# Substitutions in a minibinder against an archaeal uroporphyrinogen III methyltransferase / synthase

The target was an archaeal uroporphyrinogen III methyltransferase / synthase, possibly a single domain of this tetrapyrrole biosynthesis enzyme. The site consisted largely of loops, with neighbouring helices and strands, and mixed hydrophobic with polar side chains. The binder had 63 residues, forming two helices joined by a loop. All structures and binding outcomes were computed, not measured.

Target sequence: MQNRKKIAVFRPENVLKKTKEIADRYGFDFFGFPLFELVEREGALAEIESVFVEGVDIAVFTSINGVKKTFGICNGKFNLKKKFQDDNVAVCAIGPATKAELANNGLHVHIMPVEYSSDGLKKVFGAIEVKDTRIVFLRSSEGGKDIITFLDGNGAFVTDIAIYNVNEIALAECEELFNELVWYGPDYVIFTSSMTFRIFLKHTKKLNIIEKVFENAKIVAIGDLTAETITEEGLNVDLIAQKSTISDLLKEIREDL

Starting binder sequence: MFEEILEELEEKFYAIMARFFLRYKKENGNKMSYEELDKLWELAEERFEKFKEYLREKFEEEE

Modelled complex:
């Protein structure tokens, strides 16, 4: 207990409890707080209802959060599953994790790229005759527009609905947590995305605590993009997780000990 | 490489199935129920997965 390695993680509030449970399972002490929130966008439900008045041929989901938030805002207000069924909507998932979440909501996936990326979506949709089809994207407001432009260029009628926003938590709201982080003195500081790291860096620079936070800590990144972002800012990444889950990362850290 | 060929085959399978689904809907509306379309799709996917497994076994046996 007193000699448990300490990890610091910066994840959205809705997953911190699960992250703590996983850390406990692998024998880690845990300190975590969010640097941004996933906030359901006002008006998203009305836009969903509106797009189904004109009709939908294909619905596209690009993340687990897009699925969860879409069904969450519709829950008890608009029977999305029934509407998909009544209108024979083809469901597109960007990858297996999104497909699994859709299955948890009772939806079969009809379209999925082999490459789980925007380029993969363009490739699979390029092989489909999408002219005059009505396609809706149900995703975050931060989604890249190149796939929308591609589909428009192929004659589809595309509606890109922002289901939720990614809102940075201002320093004034989390300054005390950063001071606690310094006192916590983590052995590992884990970054799960480039955006998380950028917000962390912005806030720690303003507080002038970067060196104190990393004094005795190893820097851990999930994925090469996050690691590259960290390295570009002049910091050394001590561990890069090859698999994209926090559970796999913590297992790697435990095995490295 | 063999895995690249399987990836291309999978992409083409899903593209063809999606085109069938969309063309059928355009020409016939919702004549076929969602449950019937799902059953058709699941059957096609099951057979396609078995076909891929068979191809893998044959090419891995050859090394």
């Amino acid at each position: 207990m007193q000699n448990r390695k300490k990890i610091a993680v910066f994840r959205p509030e809705n997953v911190l409890k699960k992250t703590k449970e996983i850390a406990d399972r692998y024998g880690f002490d845990f300190f975590g707080f969010p640097l941004f929130e996933l906030v359901e966008r006002e008006g998203a439900l009305a836009e969903i209802e509106s797009v189904f008045v004109e009709g939908v041929d294909i619905a596209v989901f690009t993340s687990i959060n897009g699925v969860k938030k879409t069904f969450g805002i519709c829950n008890g207000k608009f029977n999305l599953k029934k509407k998909f069924q009544d209108d024979n909507v083809a469901v597109c998932a960007i990858g297996p994790a999104t497909k699994a979440e859709l299955a948890n909501n009772g939806l079969h996936v009809h379209i999925m790229p082999v490459e789980y990326s925007s380029d993969g979506l363009k490739k699979v949709f390029g092989a489909i005759e999408v002219k005059d089809t009505r396609i809706v994207f149900l995703r975050s407001s931060e989604g890249g527009k190149d796939i929308i432009t591609f589909l428009d260029g192929n004659g589809a009628f595309v509606t890109d609905i922002a289901i939720y926003n990614v809102n940075e938590i201002a320093l004034a709201e989390c300054e005390e947590l950063f001071n606690e982080l310094v006192w916590y003195g983590p052995d590992y500081v884990i970054f799960t995305s480039s955006m998380t790291f950028r917000i962390f860096l912005k806030h720690t620079k303003k507080l002038n605590i970067i060196e104190k936070v990393f004094e005795n800590a190893k820097i851990v990144a999930i994925g090469d993009l996050t690691a590259e972002t960290i390295t570009e800012e002049g910091l050394n990444v001590d561990l890069i997780a090859q698999k994209s889950t926090i559970s796999d990362l913590l297992k790697e850290i435990r095995e490295d000990l | 490489m063999f895995e690249e060929i399987l990836e291309e085959l999978e992409e083409k399978f899903y593209a063809i199935m999606a085109r069938f689904f969309l063309r059928y809907k355009k020409e016939n509306g919702n004549k076929m129920s969602y449950e019937e379309l799902d059953k058709l799709w699941e059957l096609a996917e099951e057979r396609f997965e078995k076909f891929k497994e068979y191809l893998r076994e044959k090419f891995e046996e050859e090394e």

Each candidate was made from, and compared with, the best design so far, called the baseline. All substitutions were in the binder.

## Helix 2 and the connecting loop

The first candidate carried W41Y in helix 2, where Trp41 had packed against target His108 and His110 and hydrogen-bonded to His108. Predicted affinity was maintained, and the baseline stayed. Tyr41 touched both histidines and hydrogen-bonded to the His110 backbone instead, although some contacts elsewhere lapsed, including the salt bridge from binder Arg23 to target Glu129. One aromatic ring apparently could stand in for another.

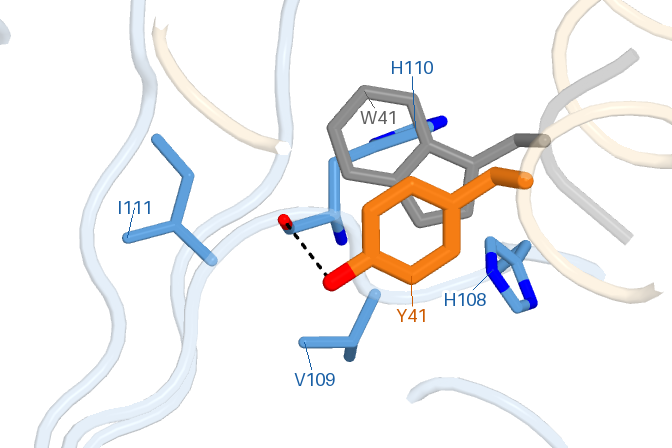
W41Y beside target His108, Val109, His110 and Ile111, with the old side chain gray, the new one orange and target residues blue. Each close-up shows one of several predicted models, with close polar atoms joined by dashes; the description keeps to bonds found in a majority of the models.

N30W replaced a loop asparagine that hydrogen-bonded to target Asn88 and the Asp86 backbone. In the model it was likely a wash, and it was not kept. Trp30 made no steady target contact, suggesting that the asparagine's hydrogen bonds were dispensable.

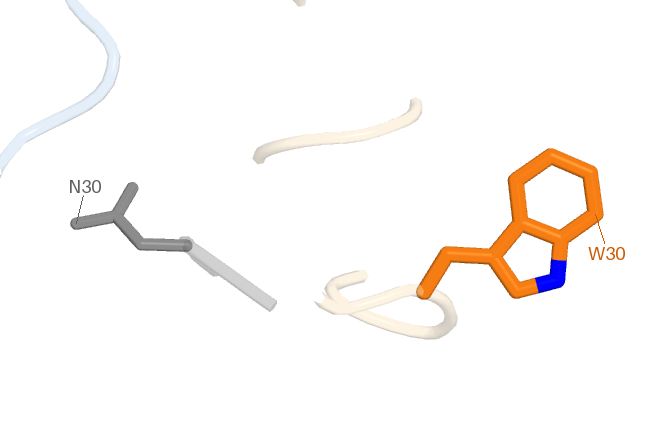
N30W, with the old binder laid onto the new pose and no target residue close enough to be drawn.

Y34M altered helix 2, where Tyr34 had rested against target Phe84, Gln85, Asn88 and His110, with a backbone hydrogen bond to Asn88. The substitution was predicted to strengthen binding and became the baseline. Met34 exchanged Phe84 for Val89 and preserved the other contacts. Its flexible, nonpolar side chain may have fitted this recess better than a rigid ring.

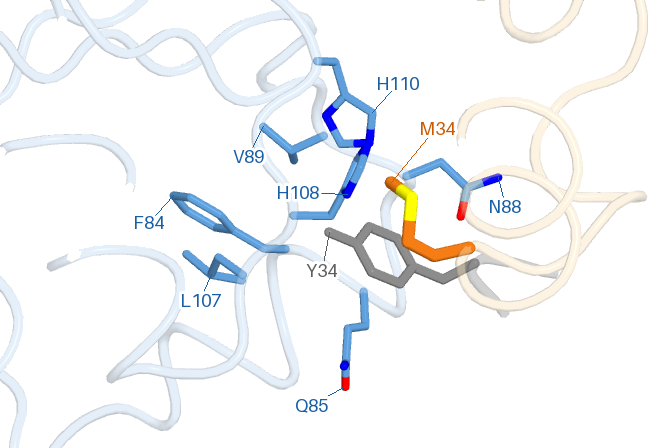
Y34M among target Phe84, Gln85, Asn88, Val89, His108 and His110.

## Helix 1 and its partner helix

L22H changed a helix 1 leucine that lay against target Ile58. Computed binding strength seemed lower than for the baseline, which was retained. The complex could not be modelled reliably, so new contacts were unknown. A polar imidazole was plausibly a poor partner for isoleucine.

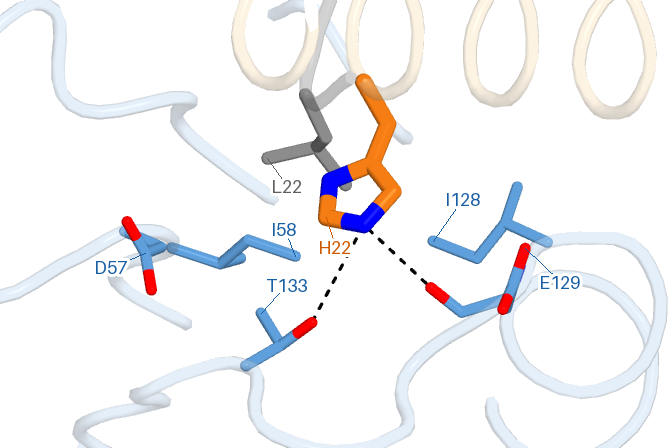
L22H near target Asp57, Ile58, Ile128, Glu129 and Thr133.

The next candidate was L22W/M34Y/E42Y. Leu22 had touched target Ile58, Met34 had contacted Gln85, Asn88, Val89 and His110, and Glu42 in helix 2 had only grazed His108. The prediction classed it as affinity-reducing, and it was dropped. Again the binder's placement was uncertain. Restoring Tyr34 undid an earlier gain and Trp22 may have been too bulky, but the effects could not be separated.

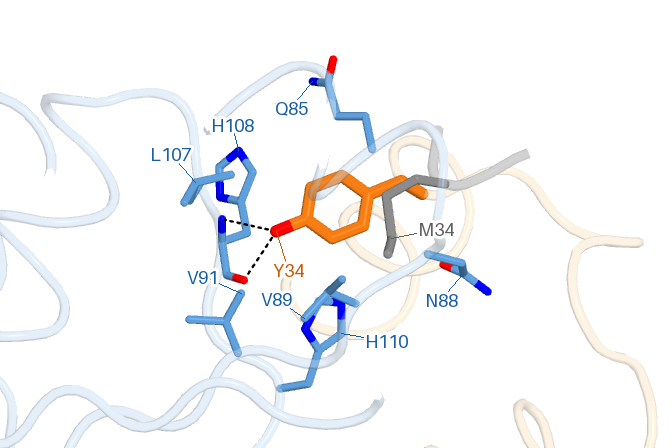
M34Y near target Gln85, Asn88, Val89, His108 and His110.

E7M/L37Y/E42L spanned both helices. Glu7 had packed against target Val114, while Leu37 and Glu42 had merely brushed Asn88 and His108, respectively. When binding was modelled, the result was a gain, and this candidate became the baseline. Met7 kept the Val114 contact, Tyr37 lay against His110, and Leu42 settled on His108. Elsewhere, binder Leu22 reached target Thr133, and binder Lys25 engaged Asn88. Removing charges beside nonpolar surfaces and covering the histidines more fully may both have helped, though no substitution could be credited alone.

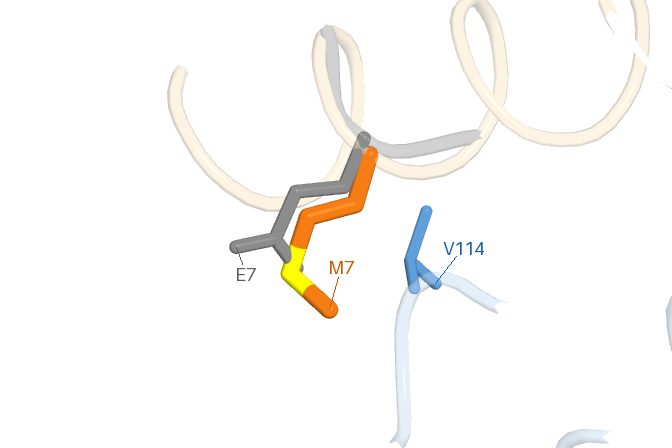
E7M beside target Val114.

A18Y/L22T/R23K altered the middle of helix 1. Ala18 had touched target Ile111 and Ile128, Leu22 had touched Ile58 and Thr133, and Arg23 had formed a salt bridge with Glu129. Predicted affinity worsened, and the baseline stood. Tyr18 contacted Ile58, Ala90 and Ile128, but neither Thr22 nor Lys23 held a steady contact. Other contacts along the helix shifted, so the larger ring may have displaced it, while the other substitutions gave up packing and charge pairing.

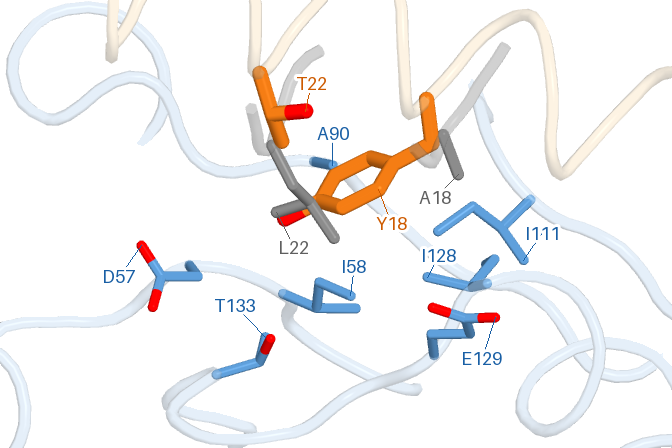
A18Y and L22T near target Ile58, Ala90, Ile111, Ile128 and Thr133.

E11I replaced a helix 1 glutamate that packed against target Val114. Its starting salt bridge to Lys123 was no longer present in the baseline. The computation indicated a likely improvement, and the substitution was carried forward. Ile11 packed against both Val114 and Lys123. Binder Met7 also reached target Glu115, and binder Tyr14 met His110 and Ile111. A branched hydrocarbon probably suited the valine and the aliphatic stem of the lysine better than a carboxylate did.

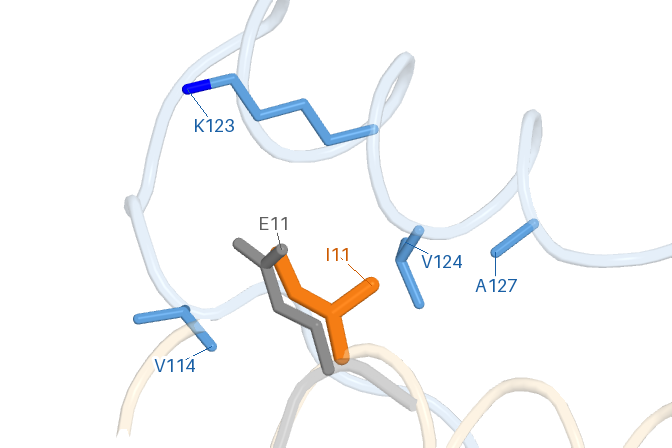
E11I beside target Val114, Lys123, Val124 and Ala127.

## The loop and the adjoining helical faces

M32L changed a loop residue whose contact was a backbone hydrogen bond to target Asn88. It was predicted to leave binding as it was, and was not adopted. Leu32 kept that bond, as might be expected of a main-chain interaction, while binder Tyr37 moved from target His110 to Asn88.

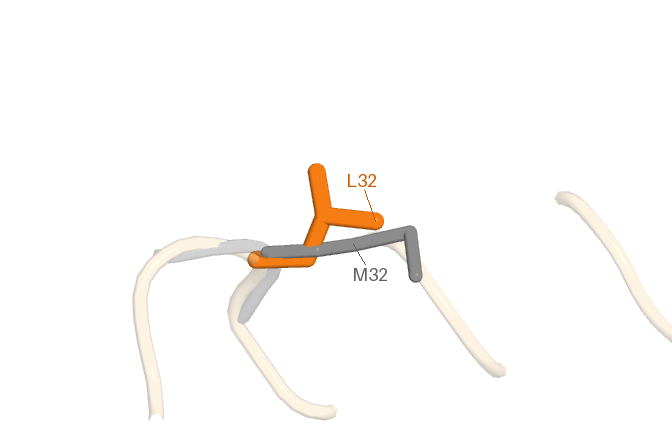
M32L, with no target residue close enough to be drawn.

W41Y was then tested on the updated baseline, in which Trp41 still hydrogen-bonded to target His108 and packed against both histidines. Modelled binding strength seemed level with the baseline, so tryptophan remained. Tyr41 packed against His110 and bonded to its backbone, but lost His108. The particular hydrogen bond thus appeared to matter little while an aromatic ring was present.

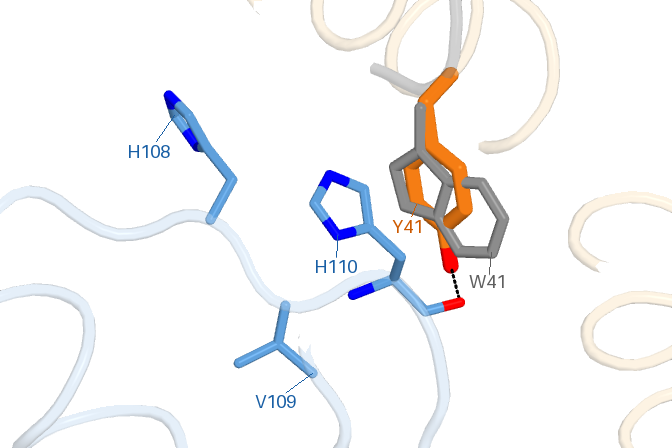
W41Y beside target His108, Val109 and His110.

N30G removed the loop side chain that hydrogen-bonded to the target Asp86 backbone and packed against Asn88. The prediction classed it as strongly affinity-reducing, and it was discarded. Gly30 scarcely reached Asn88. Binder Met32 lost its bond to Asn88, and binder Met34 left target His110. Because tryptophan had been tolerated here without steady contacts, glycine's added backbone flexibility was a likelier cause than the missing hydrogen bond.

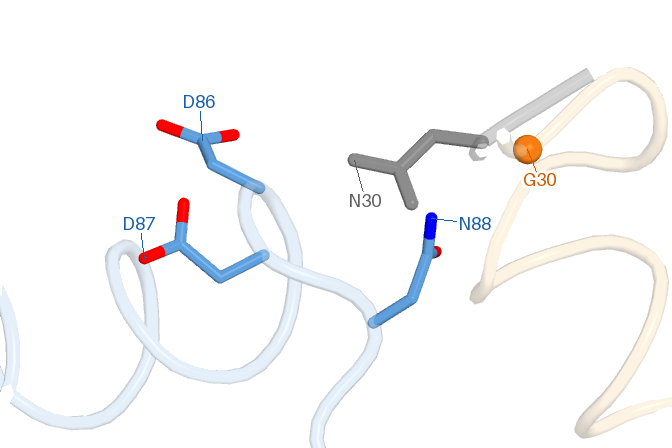
N30G near target Asp86, Asp87 and Asn88.

W41V put a small branched residue in place of the tryptophan lying against target His108 and His110. The computed result was a large loss relative to the baseline, which was unchanged. Valine made no lasting contact, and binder Tyr14 lost target His110, Ile111 and Met112. Unlike tyrosine, valine was probably too short to reach the histidines or support the neighbouring packing.

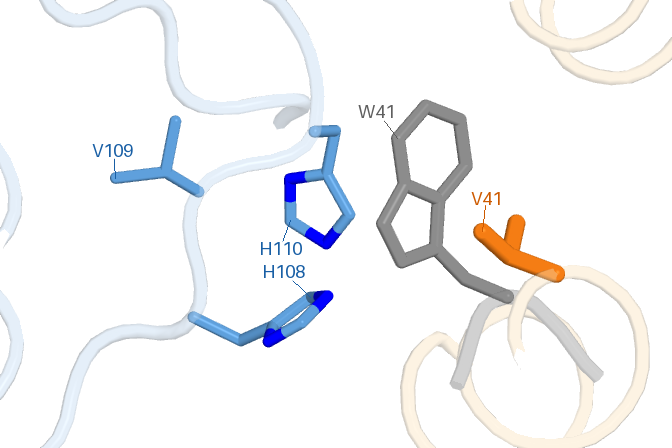
W41V near target His108, Val109 and His110.

F21D changed a helix 1 phenylalanine that rested on target Asn88 and Ala90. Predicted affinity worsened sharply, and the candidate was set aside. No dependable binding arrangement emerged. The substitution presumably removed hydrophobic packing while placing a negative charge near target Asp57.

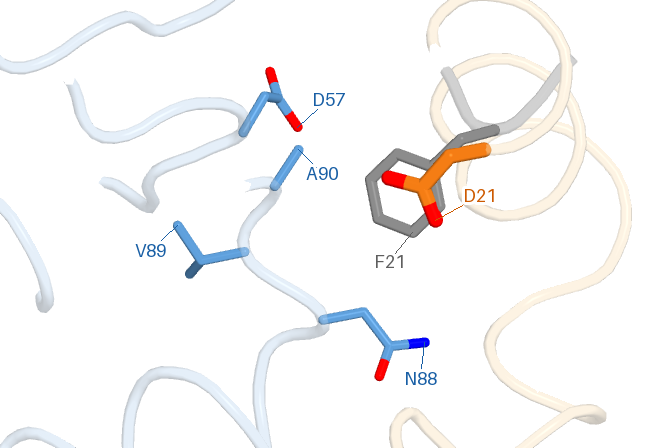
F21D near target Asp57, Asn88, Val89 and Ala90.

N30G/M32L/D38N combined loop and helix 2 substitutions. Asn30 had contacted target Asp86 and Asn88, the Met32 backbone had bonded to Asn88, and Asp38 had packed against His108 and hydrogen-bonded to His110. The model indicated a likely major setback, and the baseline was kept. Asn38 preserved the aspartate's contacts, but neither substituted loop residue held the target, and binder Tyr14 again lost its packing. Gly30 was the leading suspect, given its effect alone and the neutrality of M32L.

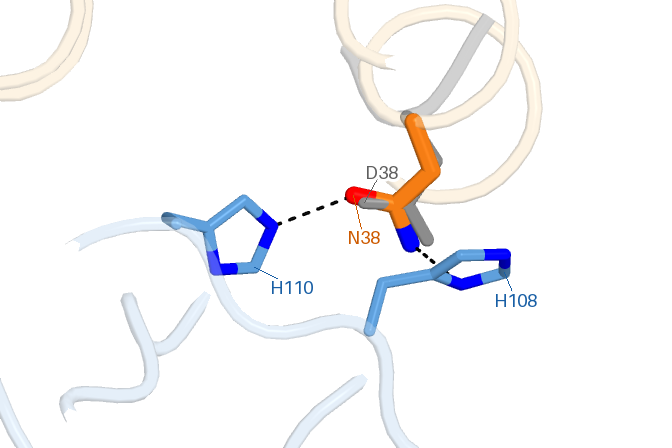
D38N beside target His108 and His110.

In M7D/R19Q/N30G, the replaced Met7 had touched target Val114 and Glu115, Arg19 in helix 1 had touched Ile128 and Glu129, and Asn30 had touched Asp86 and Asn88. The combination was predicted to weaken binding and was not retained. Asp7 kept only Val114. Gln19 lost Ile128 but packed against Glu129 and bonded to its backbone, and the Gly30 backbone bonded to Asn88. These bonds may explain why the loss was smaller than with N30G alone, though the contacts did not settle this.

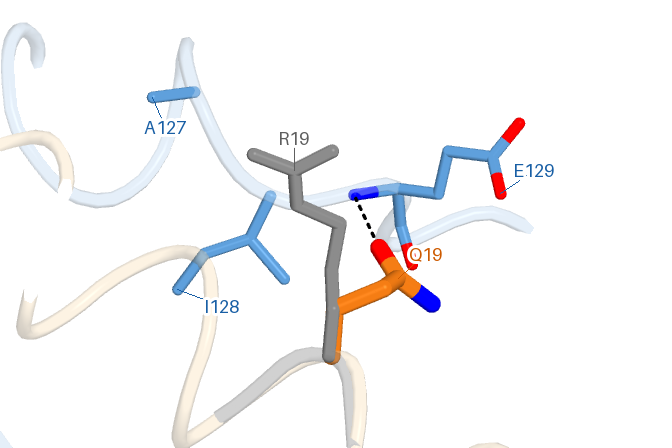
R19Q near target Ala127, Ile128 and Glu129.

## The interface as a whole

The best design carried E7M/E11I/Y34M/L37Y/E42L. Its predicted binding was far better than that of the starting binder, and its interface was modelled with confidence.

Final binder sequence: MFEEILMELEIKFYAIMARFFLRYKKENGNKMSMEEYDKLWLLAEERFEKFKEYLREKFEEEE

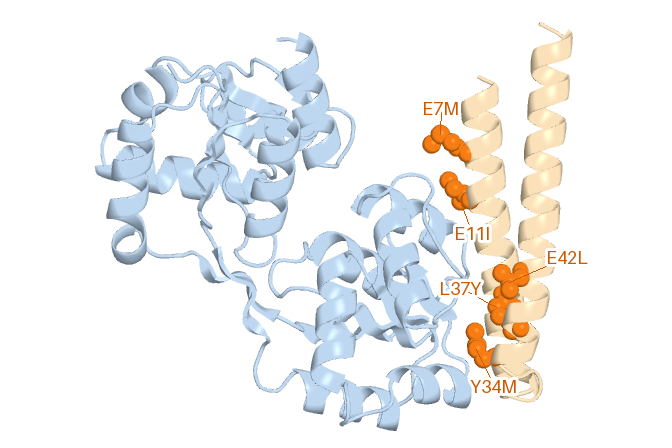
The final complex, with the target pale blue, the binder pale orange and side chains that differ from the start shown as orange spheres.

The predictions favored nonpolar packing along both binder helices. Isoleucine at position 11 suited target Val114 and Lys123, methionine at 34 suited the recess by Val89, and tryptophan or tyrosine at 41 suited the His108 and His110 surface. Met7, Tyr37 and Leu42 were favored as a group. Binder Phe21 and Leu22 appeared worth preserving over target Ala90 and Ile58. Salt bridges from binder Arg23, Lys25 and Glu45 to target Glu129, Asp57 and Lys99, respectively, completed the modelled interface, although their individual value was untested.

The loop tolerated tryptophan at 30 and leucine at 32. The predictions disfavored glycine at 30, valine at 41, aspartate at 21 and histidine at 22, as well as the combinations that put threonine or tryptophan at 22.